The target is a DUF4375 domain-containing protein: MADSLDVVFEFVEPVIEKLEKKGSDSLSELETTILSVWLLEADVNNGGFNQYFWNSSGDFANQVVSSLHNIGAVETAGIVKAALANFPNSTPPTNRIERQNTLEALEESGALKLDSLDSEFYEYPCDLTELMYQYLLNQGAVSGT

The starting antibody Fv, numbered sequentially along each chain, is: VH: EVQLQQSGPELVKPGASVKMSCKASGYNFYWYYIHWVKQKPGQGLEWIGYIEPAIGKAKYNEKFKGKATLTSDKSSSTAYMELSSLTSEDSAVYYCARSKHLDYWGQGTLVTVSA VL: DIVMTQSPATLSVTPGDRVSLSCRASQSVDYYLHWYRQKSHESPRLLIKYRSRRESGIPSRFSGSGSGSDFTLSINSVEPEDVGVYYCQNNEDDLYTFGSGTKLEIK

Folding the sequences together gives this model.
């Protein structure tokens, strides 16, 4: 786990810099796949789906289910899909301020049901680090160690 | 179990710097912020900032910019705080705590600044 | 700059009492309000997150309520182990602000 996590991070670190300097349109499908899953895992662990949708990581929210399928994280993809379903048309706004406003409105009305999905995510039905690592190996983007 | 083990007490002179550590275990260090919180004797809690290991970035309470420097070492699952230009106002217990909700706390590091 | 003011500063009670600890923010903080207890010589412990959601392992006698700028932590039957200082905390806009604290003591 620690070795594969470090390898994935070494791939992700320059992708984060590229995103910041050149925007998301500059990212390849591989880069988007790994980055979106990395950011999902980081924010959901740290503060649940609420944090994920609140933070800039949520700019990838409409992509991340596809990314999870790409790496074979089918059960986790189902959890995230259920989290997206809290939003109108199951589509969180890609604009962060609009998404934050929508999230607050859903909280205020009592319509936001994320706590049980956080709990399901924390059961880790898929080993996301290992799946990202294997995906990178299979794509020829990293060397096995 | 989740544990945050902080370094031992420090007795330091005014004007010096001190660097303390917070070693995490029982969870994946990359995925959780590590916050630092100051508590002077008999006083309340004051947030200093956090380090975000997943992306290697820190955020600071404006009051502590220039005073505190937050870093982490992912290979050792350890977060660090360095306090510079110490004065008696820096004498306190310093806690580390993890995640957005500060759900687990270290035991605290006592810093005493004494002439 | 949000200021979190807690009242009373000290509350002396008898075991079994129902108590309410107040937290007032200088501006609306709504959802992002959390509660901690710090026992003497111990680290703080998270009790309640998001106004009313008890953290795992926290007894049901603890409950949180409120909205806007006015929040309450309730203990419906105080036990001797509840002695300590209680802090509210807000992290709206990713800035973490602790309240002034309420010390709960047993008479």
């Amino acid at each position: 786990m620690a070795d594969s996590l470090d390898v994935v991070f070494e791939f992700v670190e320059p992708v984060i810099e590229k995103l910041e300097k050149k925007g998301s349109d500059s990212l390849s499908e591989l880069e988007t796949t790994i980055l979106s899953v990395w950011l999902l895992e980081a924010d959901v662990n740290n503060g649940g789906f609420n944090q994920y949708f609140w933070n800039s990581s949520g700019d990838f929210a409409n992509q991340v289910v596809s990314s999870l399928h790409n790496i074979g994280a089918v059960e986790t993809a189902g959890i995230v899909k259920a989290a997206l379903a809290n939003f109108p048309n199951s589509t969180p706004p890609t604009n962060r301020i609009e998404r934050q406003n929508t999230l607050e409105a859903l909280e205020e009305s009592g319509a936001l049901k994320l706590d049980s999905l956080d709990s399901e995510f924390y059961e880790y039905p898929c080993d996301l680090t290992e799946l990202m690592y294997q995906y990178l190996l299979n794509q020829g983007a990293v060397s096995g160690t | 179990e989740v544990q945050l083990q902080q370094s031992g007490p420090e007795l330091v002179k005014p004007g010096a710097s001190v660097k303390m550590s917070c070693k995490a275990s029982g969870y994946n260090f990359y995925w959780y912020y590590i916050h630092w919180v100051k508590q002077k004797p008999g006083q309340g809690l004051e947030w200093i900032g956090y380090i975000e290991p997943a992306i290697g970035k820190a955020k600071y309470n404006e009051k502590f910019k220039g005073k505190a420097t937050l870093t982490s070492d992912k290979s050792s699952s350890t977060a660090y705080m360095e306090l510079s230009s110490l004065t008696s106002e820096d004498s306190a217990v310093y806690y580390c705590a993890r995640s957005k909700h500060l759900d687990y706390w270290g035991q605290g590091t006592l810093v005493t600044v004494s002439a | 700059d949000i200021v979190m003011t807690q009242s009373p500063a000290t509350l002396s009670v008898t075991p079994g009492d129902r108590v309410s600890l107040s937290c007032r923010a200088s501006q609306s903080v709504d959802y992002y309000l959390h509660w901690y207890r710090q026992k003497s010589h111990e680290s703080p412990r998270l009790l309640i997150k998001y106004r009313s959601r008890r953290e795992s392992g926290i007894p049901s006698r603890f409950s949180g309520s409120g909205s806007g700028s006015d929040f309450t932590l309730s203990i419906n039957s105080v036990e001797p182990e509840d002695v300590g200082v209680y802090y509210c905390q807000n992290n709206e806009d990713d800035l973490y602000t602790f309240g002034s604290g309420t010390k709960l003591e047993i008479k």

All structures and effects on binding described here are computed, and none has been measured.

The first mutant changes heavy-chain Ala54 to Val, and predicted affinity increases. In CDR-H2, alanine only grazes target Phe9 and Trp38, whereas valine rests against Phe9. Its branched, nonpolar side chain probably fills space beside the aromatic ring that a methyl group leaves open. This mutant becomes the working design.

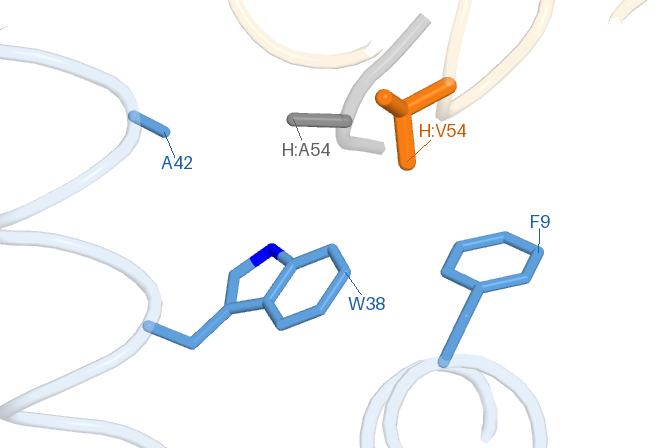
Heavy-chain Ala54 to Val beside target Phe9, Trp38 and Ala42, with the old side chain gray, the new one orange and target residues blue. In every panel, a dashed line is a polar contact in that particular model; the description keeps to bonds found in a majority of the models.

Changing heavy-chain Lys100 to Arg leaves predicted affinity about the same. Either CDR-H3 residue forms a backbone-to-backbone hydrogen bond with target Asn46 and lies against Gly47 and Gln51. Arginine adds a hydrogen bond to target Asn50, but light-chain Tyr50 loses its own bond to that residue, and light-chain Tyr31 loses contact with target Glu104. Gain and loss may cancel, and lysine stays.

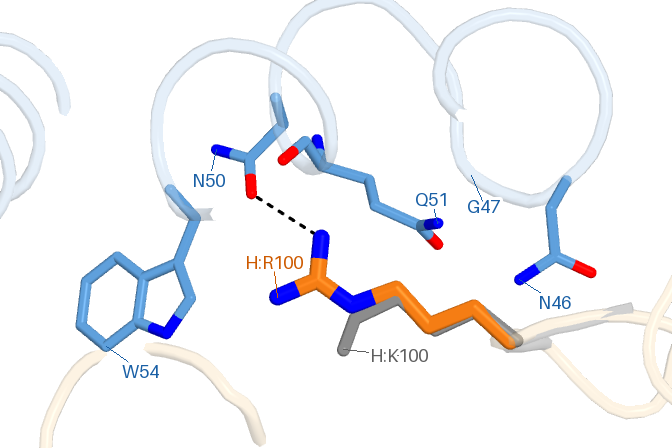
Heavy-chain Lys100 to Arg, with target Asn46, Gly47, Asn50, Gln51 and Trp54.

With heavy-chain Ser99 to Gly, predicted affinity is far lower. Both residues merely brush target Asn46, so direct contact does not explain the drop. Elsewhere, heavy-chain Tyr32 loses its hydrogen bond to target Asn45 and heavy-chain Trp31 leaves target Leu5, although heavy-chain Ile55 reaches target Ile16. Glycine may loosen CDR-H3 and unsettle the neighbouring loops.

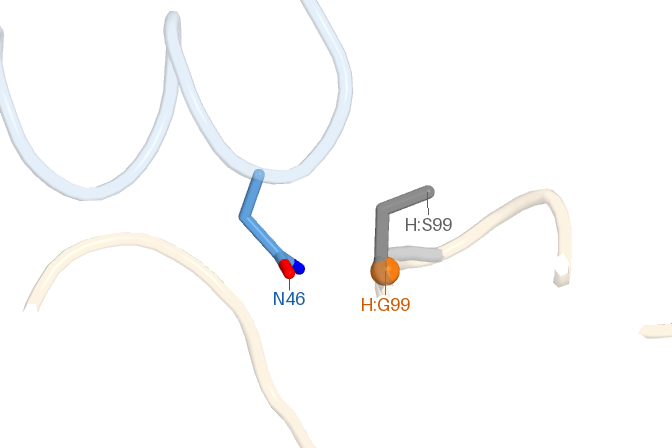
Heavy-chain Ser99 to Gly beside target Asn46.

The mutant carrying light-chain Tyr31 to Phe ranks about level with the working design and is not kept. This CDR-L1 ring still lies against target Glu104 and Glu107, but without its hydroxyl it cannot hydrogen-bond to Asn50. A salt bridge from heavy-chain Lys57 to target Glu20 also disappears. Here the ring appears to matter more than the hydroxyl.

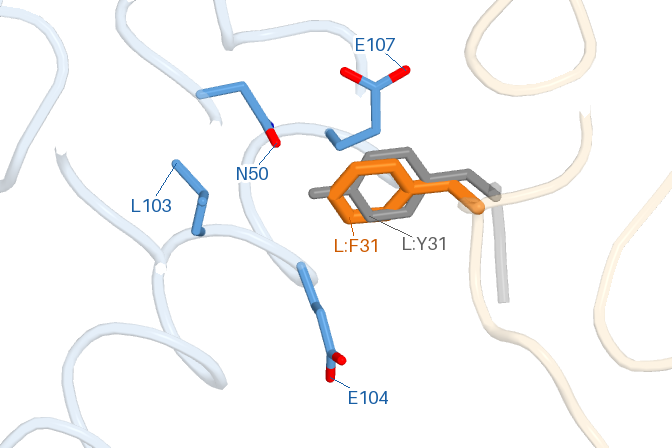
Light-chain Tyr31 to Phe among target Asn50, Leu103, Glu104 and Glu107.

Light-chain Tyr50 to Phe is expected to reduce affinity. The CDR-L2 tyrosine both touches and hydrogen-bonds to target Asn50, while phenylalanine makes no lasting contact. The hydroxyl seems to hold this ring at the interface. The earlier arginine mutant lost the same bond without a clear cost, perhaps because it gave Asn50 another partner.

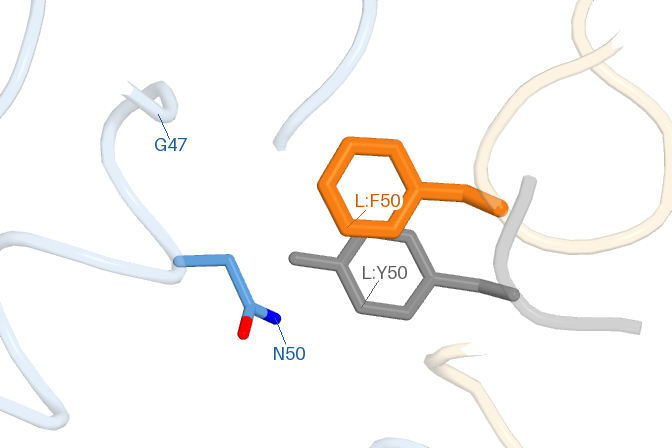
Light-chain Tyr50 to Phe near target Gly47 and Asn50.

When heavy-chain Tyr32 to Phe is combined with heavy-chain Tyr33 to Ser, predicted affinity decreases sharply. In the working design, both CDR-H1 tyrosines press against target Asn46. Tyr32 also touches and hydrogen-bonds to target Asn45, and the backbone of Tyr33 bonds to Asn46. The mutant cannot be placed reliably on the target, so its contacts are unknown. Serine would leave much of a ring's space empty, but this pair alone cannot assign the loss.

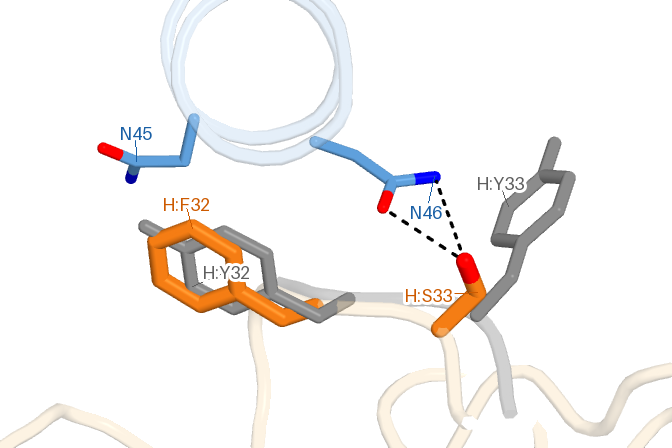
Heavy-chain Tyr32 to Phe and Tyr33 to Ser, with target Asn45 and Asn46.

Heavy-chain Trp31 to Tyr, together with light-chain Tyr32 to Ile, ranks far worse. The CDR-H1 tryptophan spans target Leu5, Trp38, Glu41, Ala42 and Asn45 and hydrogen-bonds to Glu41, while the CDR-L1 tyrosine meets target Trp54. No dependable binding geometry emerges for the mutant. Both replacements reduce aromatic surface, and either or both could be responsible.

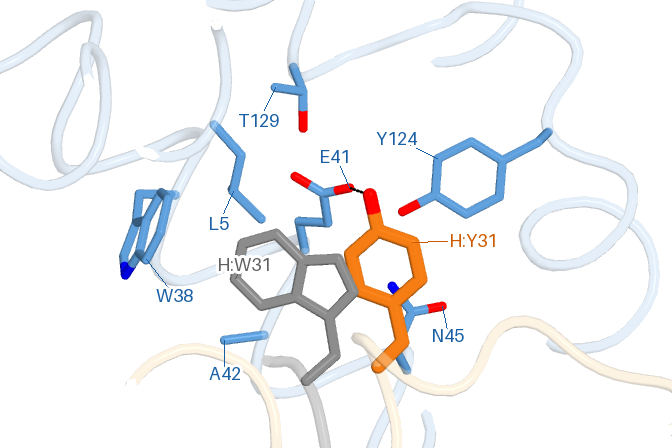
Heavy-chain Trp31 to Tyr amid target residues including Leu5, Trp38, Glu41, Ala42 and Asn45.

For light-chain Arg53 to Tyr, predicted affinity is lower. The CDR-L2 arginine forms salt bridges with target Glu107 and Asp115, whereas the neutral tyrosine only skims Leu112. Light-chain Tyr31 also loses its bond to target Asn50 and its contact with Glu104. This acidic patch appears to favor a positively charged partner.

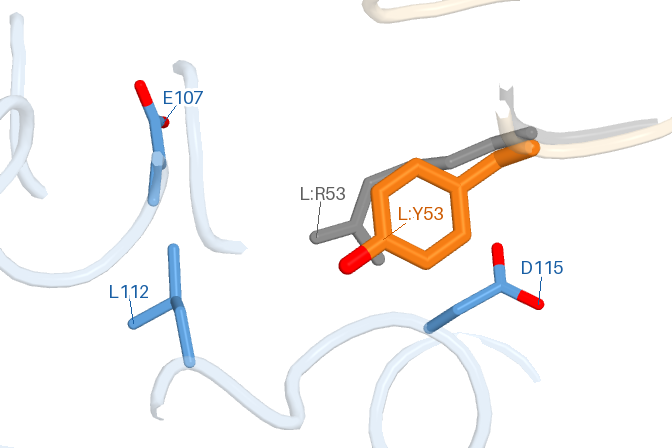
Light-chain Arg53 to Tyr near target Glu107, Leu112 and Asp115.

Pairing heavy-chain Tyr32 to Phe with light-chain Asp30 to Gly leaves predicted affinity essentially unchanged. Phenylalanine still touches target Asn45 but gives up the hydrogen bond and the contact with Asn46. In CDR-L1, glycine removes a negative charge close to target Glu104 and Glu108. Among other shifts, heavy-chain Lys74 gains a salt bridge to target Asp6, while heavy-chain Lys57 loses its bridge to target Glu20. Reduced repulsion may offset the lost contacts, and neither replacement is kept.

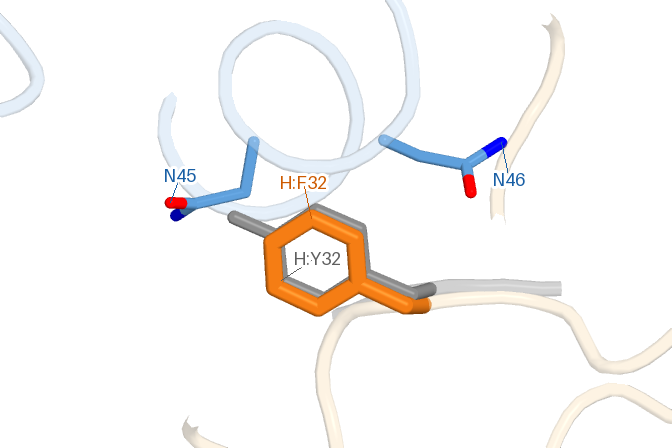
Heavy-chain Tyr32 to Phe beside target Asn45 and Asn46.

Heavy-chain Ser99 to Thr with light-chain Tyr32 to Trp is expected to reduce affinity greatly. The direct contacts hardly explain it: threonine still brushes target Asn46, and tryptophan still meets Trp54. Among the indirect changes, heavy-chain Tyr32 loses contact with target Asn46, and heavy-chain Tyr30 with target Phe9. Extra bulk at either replaced position may displace nearby loops.

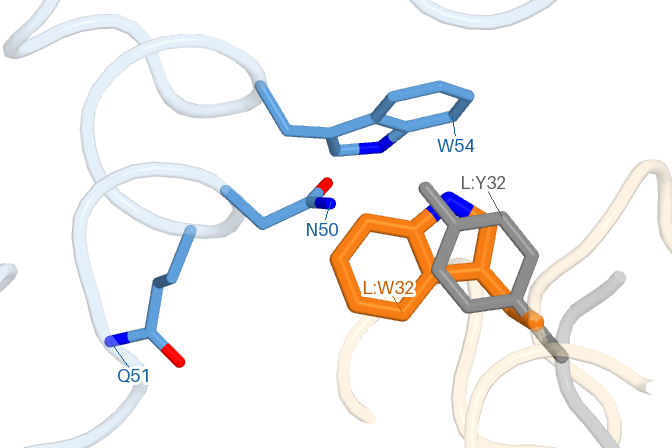
Light-chain Tyr32 to Trp, with target Asn50, Gln51 and Trp54.

A mutant combining heavy-chain Tyr33 to Lys and light-chain Tyr31 to Phe ranks far worse. The original heavy-chain ring lies against target Asn46, and the light-chain ring against target Glu104 and Glu107, but the mutant's placement is too uncertain to compare. Because the light-chain replacement was tolerated alone, suspicion falls on the flexible, charged lysine, probably a poor substitute for a flat ring beside Asn46.

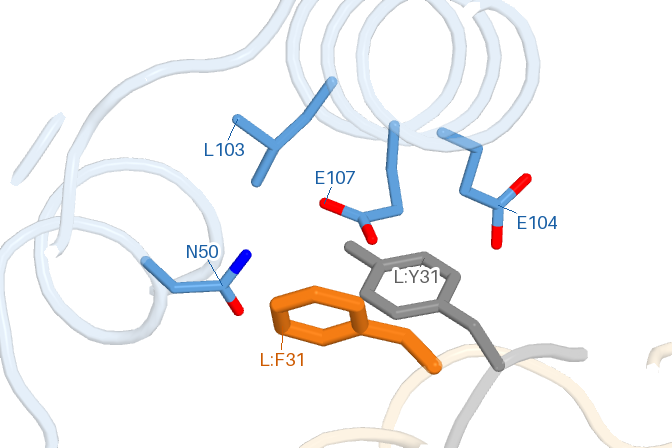
Light-chain Tyr31 to Phe near target Asn50, Leu103, Glu104 and Glu107, with the mutant overlaid on the working design's pose.

With heavy-chain Tyr32 to Phe and light-chain Asp30 to Ser, predicted affinity is higher. Phenylalanine loses the hydrogen bond to target Asn45 but stays against both Asn45 and Asn46. Serine removes the charge near target Glu104 and Glu108 and touches Trp54, and heavy-chain framework Lys74 again pairs with target Asp6. This mutant differs from the earlier phenylalanine and glycine pair only at light-chain position 30, so serine seems to offer more than charge removal, perhaps added contact or a steadier loop. Both replacements enter the working design.

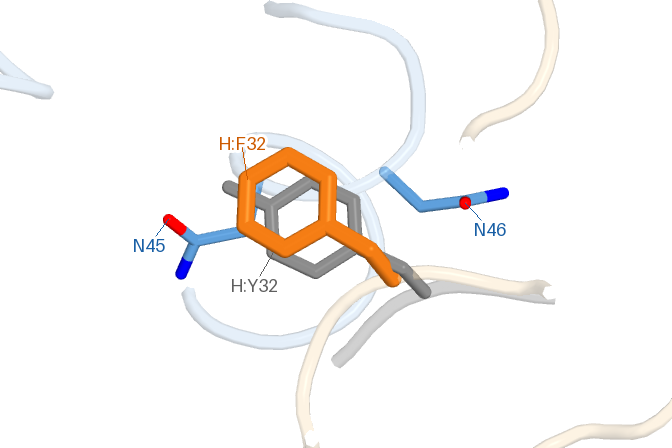
Heavy-chain Tyr32 to Phe, with target Asn45 and Asn46.

On this background, heavy-chain Ile55 to Thr with light-chain Tyr31 to Phe decreases predicted affinity. Threonine in CDR-H2 still meets target Phe9, though with a smaller, more polar surface. Phenylalanine stays against target Asn50, Glu104 and Glu107, but loses the bond to Asn50 and the contacts with Trp54 and Leu103. New hydrogen bonds, from light-chain Ser30 to target Glu104 and from light-chain Tyr50 to the backbone of target Gly47, apparently do not compensate. The earlier tolerance of phenylalanine points toward threonine, but Tyr31 now has more contacts to lose, so either may contribute.

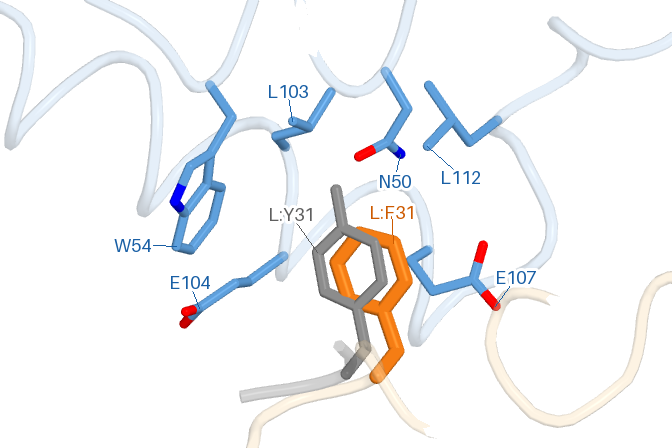
Light-chain Tyr31 to Phe among target Asn50, Trp54, Leu103, Glu104, Glu107 and Leu112.

Heavy-chain Glu52 to Phe plus heavy-chain Lys100 to Asn ranks worse. The CDR-H2 glutamate has no stable target contact, whereas phenylalanine reaches target Ala42. Asparagine keeps the backbone bond to target Asn46 and adds a hydrogen bond to Gln51, but leaves Gly47. Despite further gains elsewhere, heavy-chain Trp31 loses contact with target Asn45, and light-chain Tyr32 loses a bond to target Asn50. The new contacts may come at the expense of better ones, though the effects of the two replacements cannot be separated.

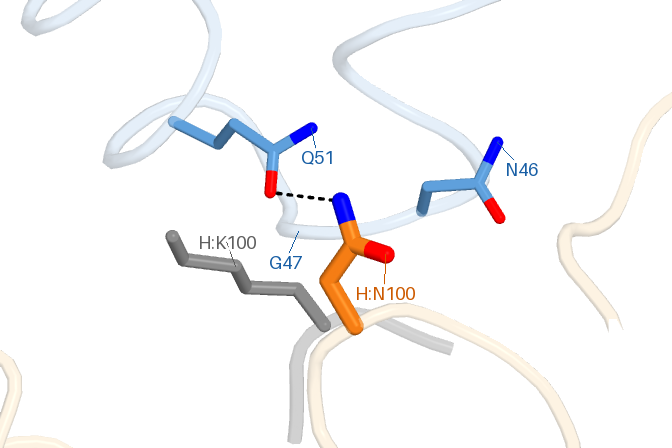
Heavy-chain Lys100 to Asn beside target Asn46, Gly47 and Gln51.

The best design carries heavy-chain Ala54 to Val, heavy-chain Tyr32 to Phe and light-chain Asp30 to Ser. It ranks far better than the start, and its interface is predicted with confidence.

Its sequence is: VH: EVQLQQSGPELVKPGASVKMSCKASGYNFYWFYIHWVKQKPGQGLEWIGYIEPVIGKAKYNEKFKGKATLTSDKSSSTAYMELSSLTSEDSAVYYCARSKHLDYWGQGTLVTVSA VL: DIVMTQSPATLSVTPGDRVSLSCRASQSVSYYLHWYRQKSHESPRLLIKYRSRRESGIPSRFSGSGSGSDFTLSINSVEPEDVGVYYCQNNEDDLYTFGSGTKLEIK

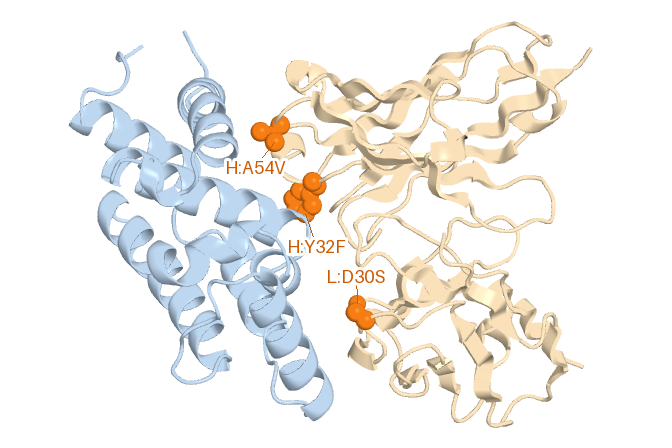
The final complex, with the target pale blue, the binder pale orange and side chains that differ from the start as orange spheres.

Against this target, the predictions favor aromatic side chains around an asparagine-rich centre. Heavy-chain Trp31 covers the helical surface from target Trp38 to Asn45, and heavy-chain Phe32 and Tyr33 flank target Asn46, which also bonds to the backbones of heavy-chain Tyr33 and Lys100. Light-chain Tyr31, Tyr32 and Tyr50 supply rings and hydroxyls around target Asn50 and Trp54. Branched nonpolar residues at heavy-chain positions 54 and 55 appear to suit target Trp38 and Phe9. The target's acidic face pairs Glu108 with light-chain Arg51, and Glu107 and Asp115 with light-chain Arg53, and seems to prefer neutral serine at light-chain position 30.

The predictions discourage removing the charge of light-chain Arg53 or the hydroxyl of light-chain Tyr50, and putting glycine in place of heavy-chain Ser99. With less certainty, because the evidence comes from paired replacements, they also favor leaving heavy-chain Trp31, heavy-chain Tyr33 and light-chain Tyr32 as they are.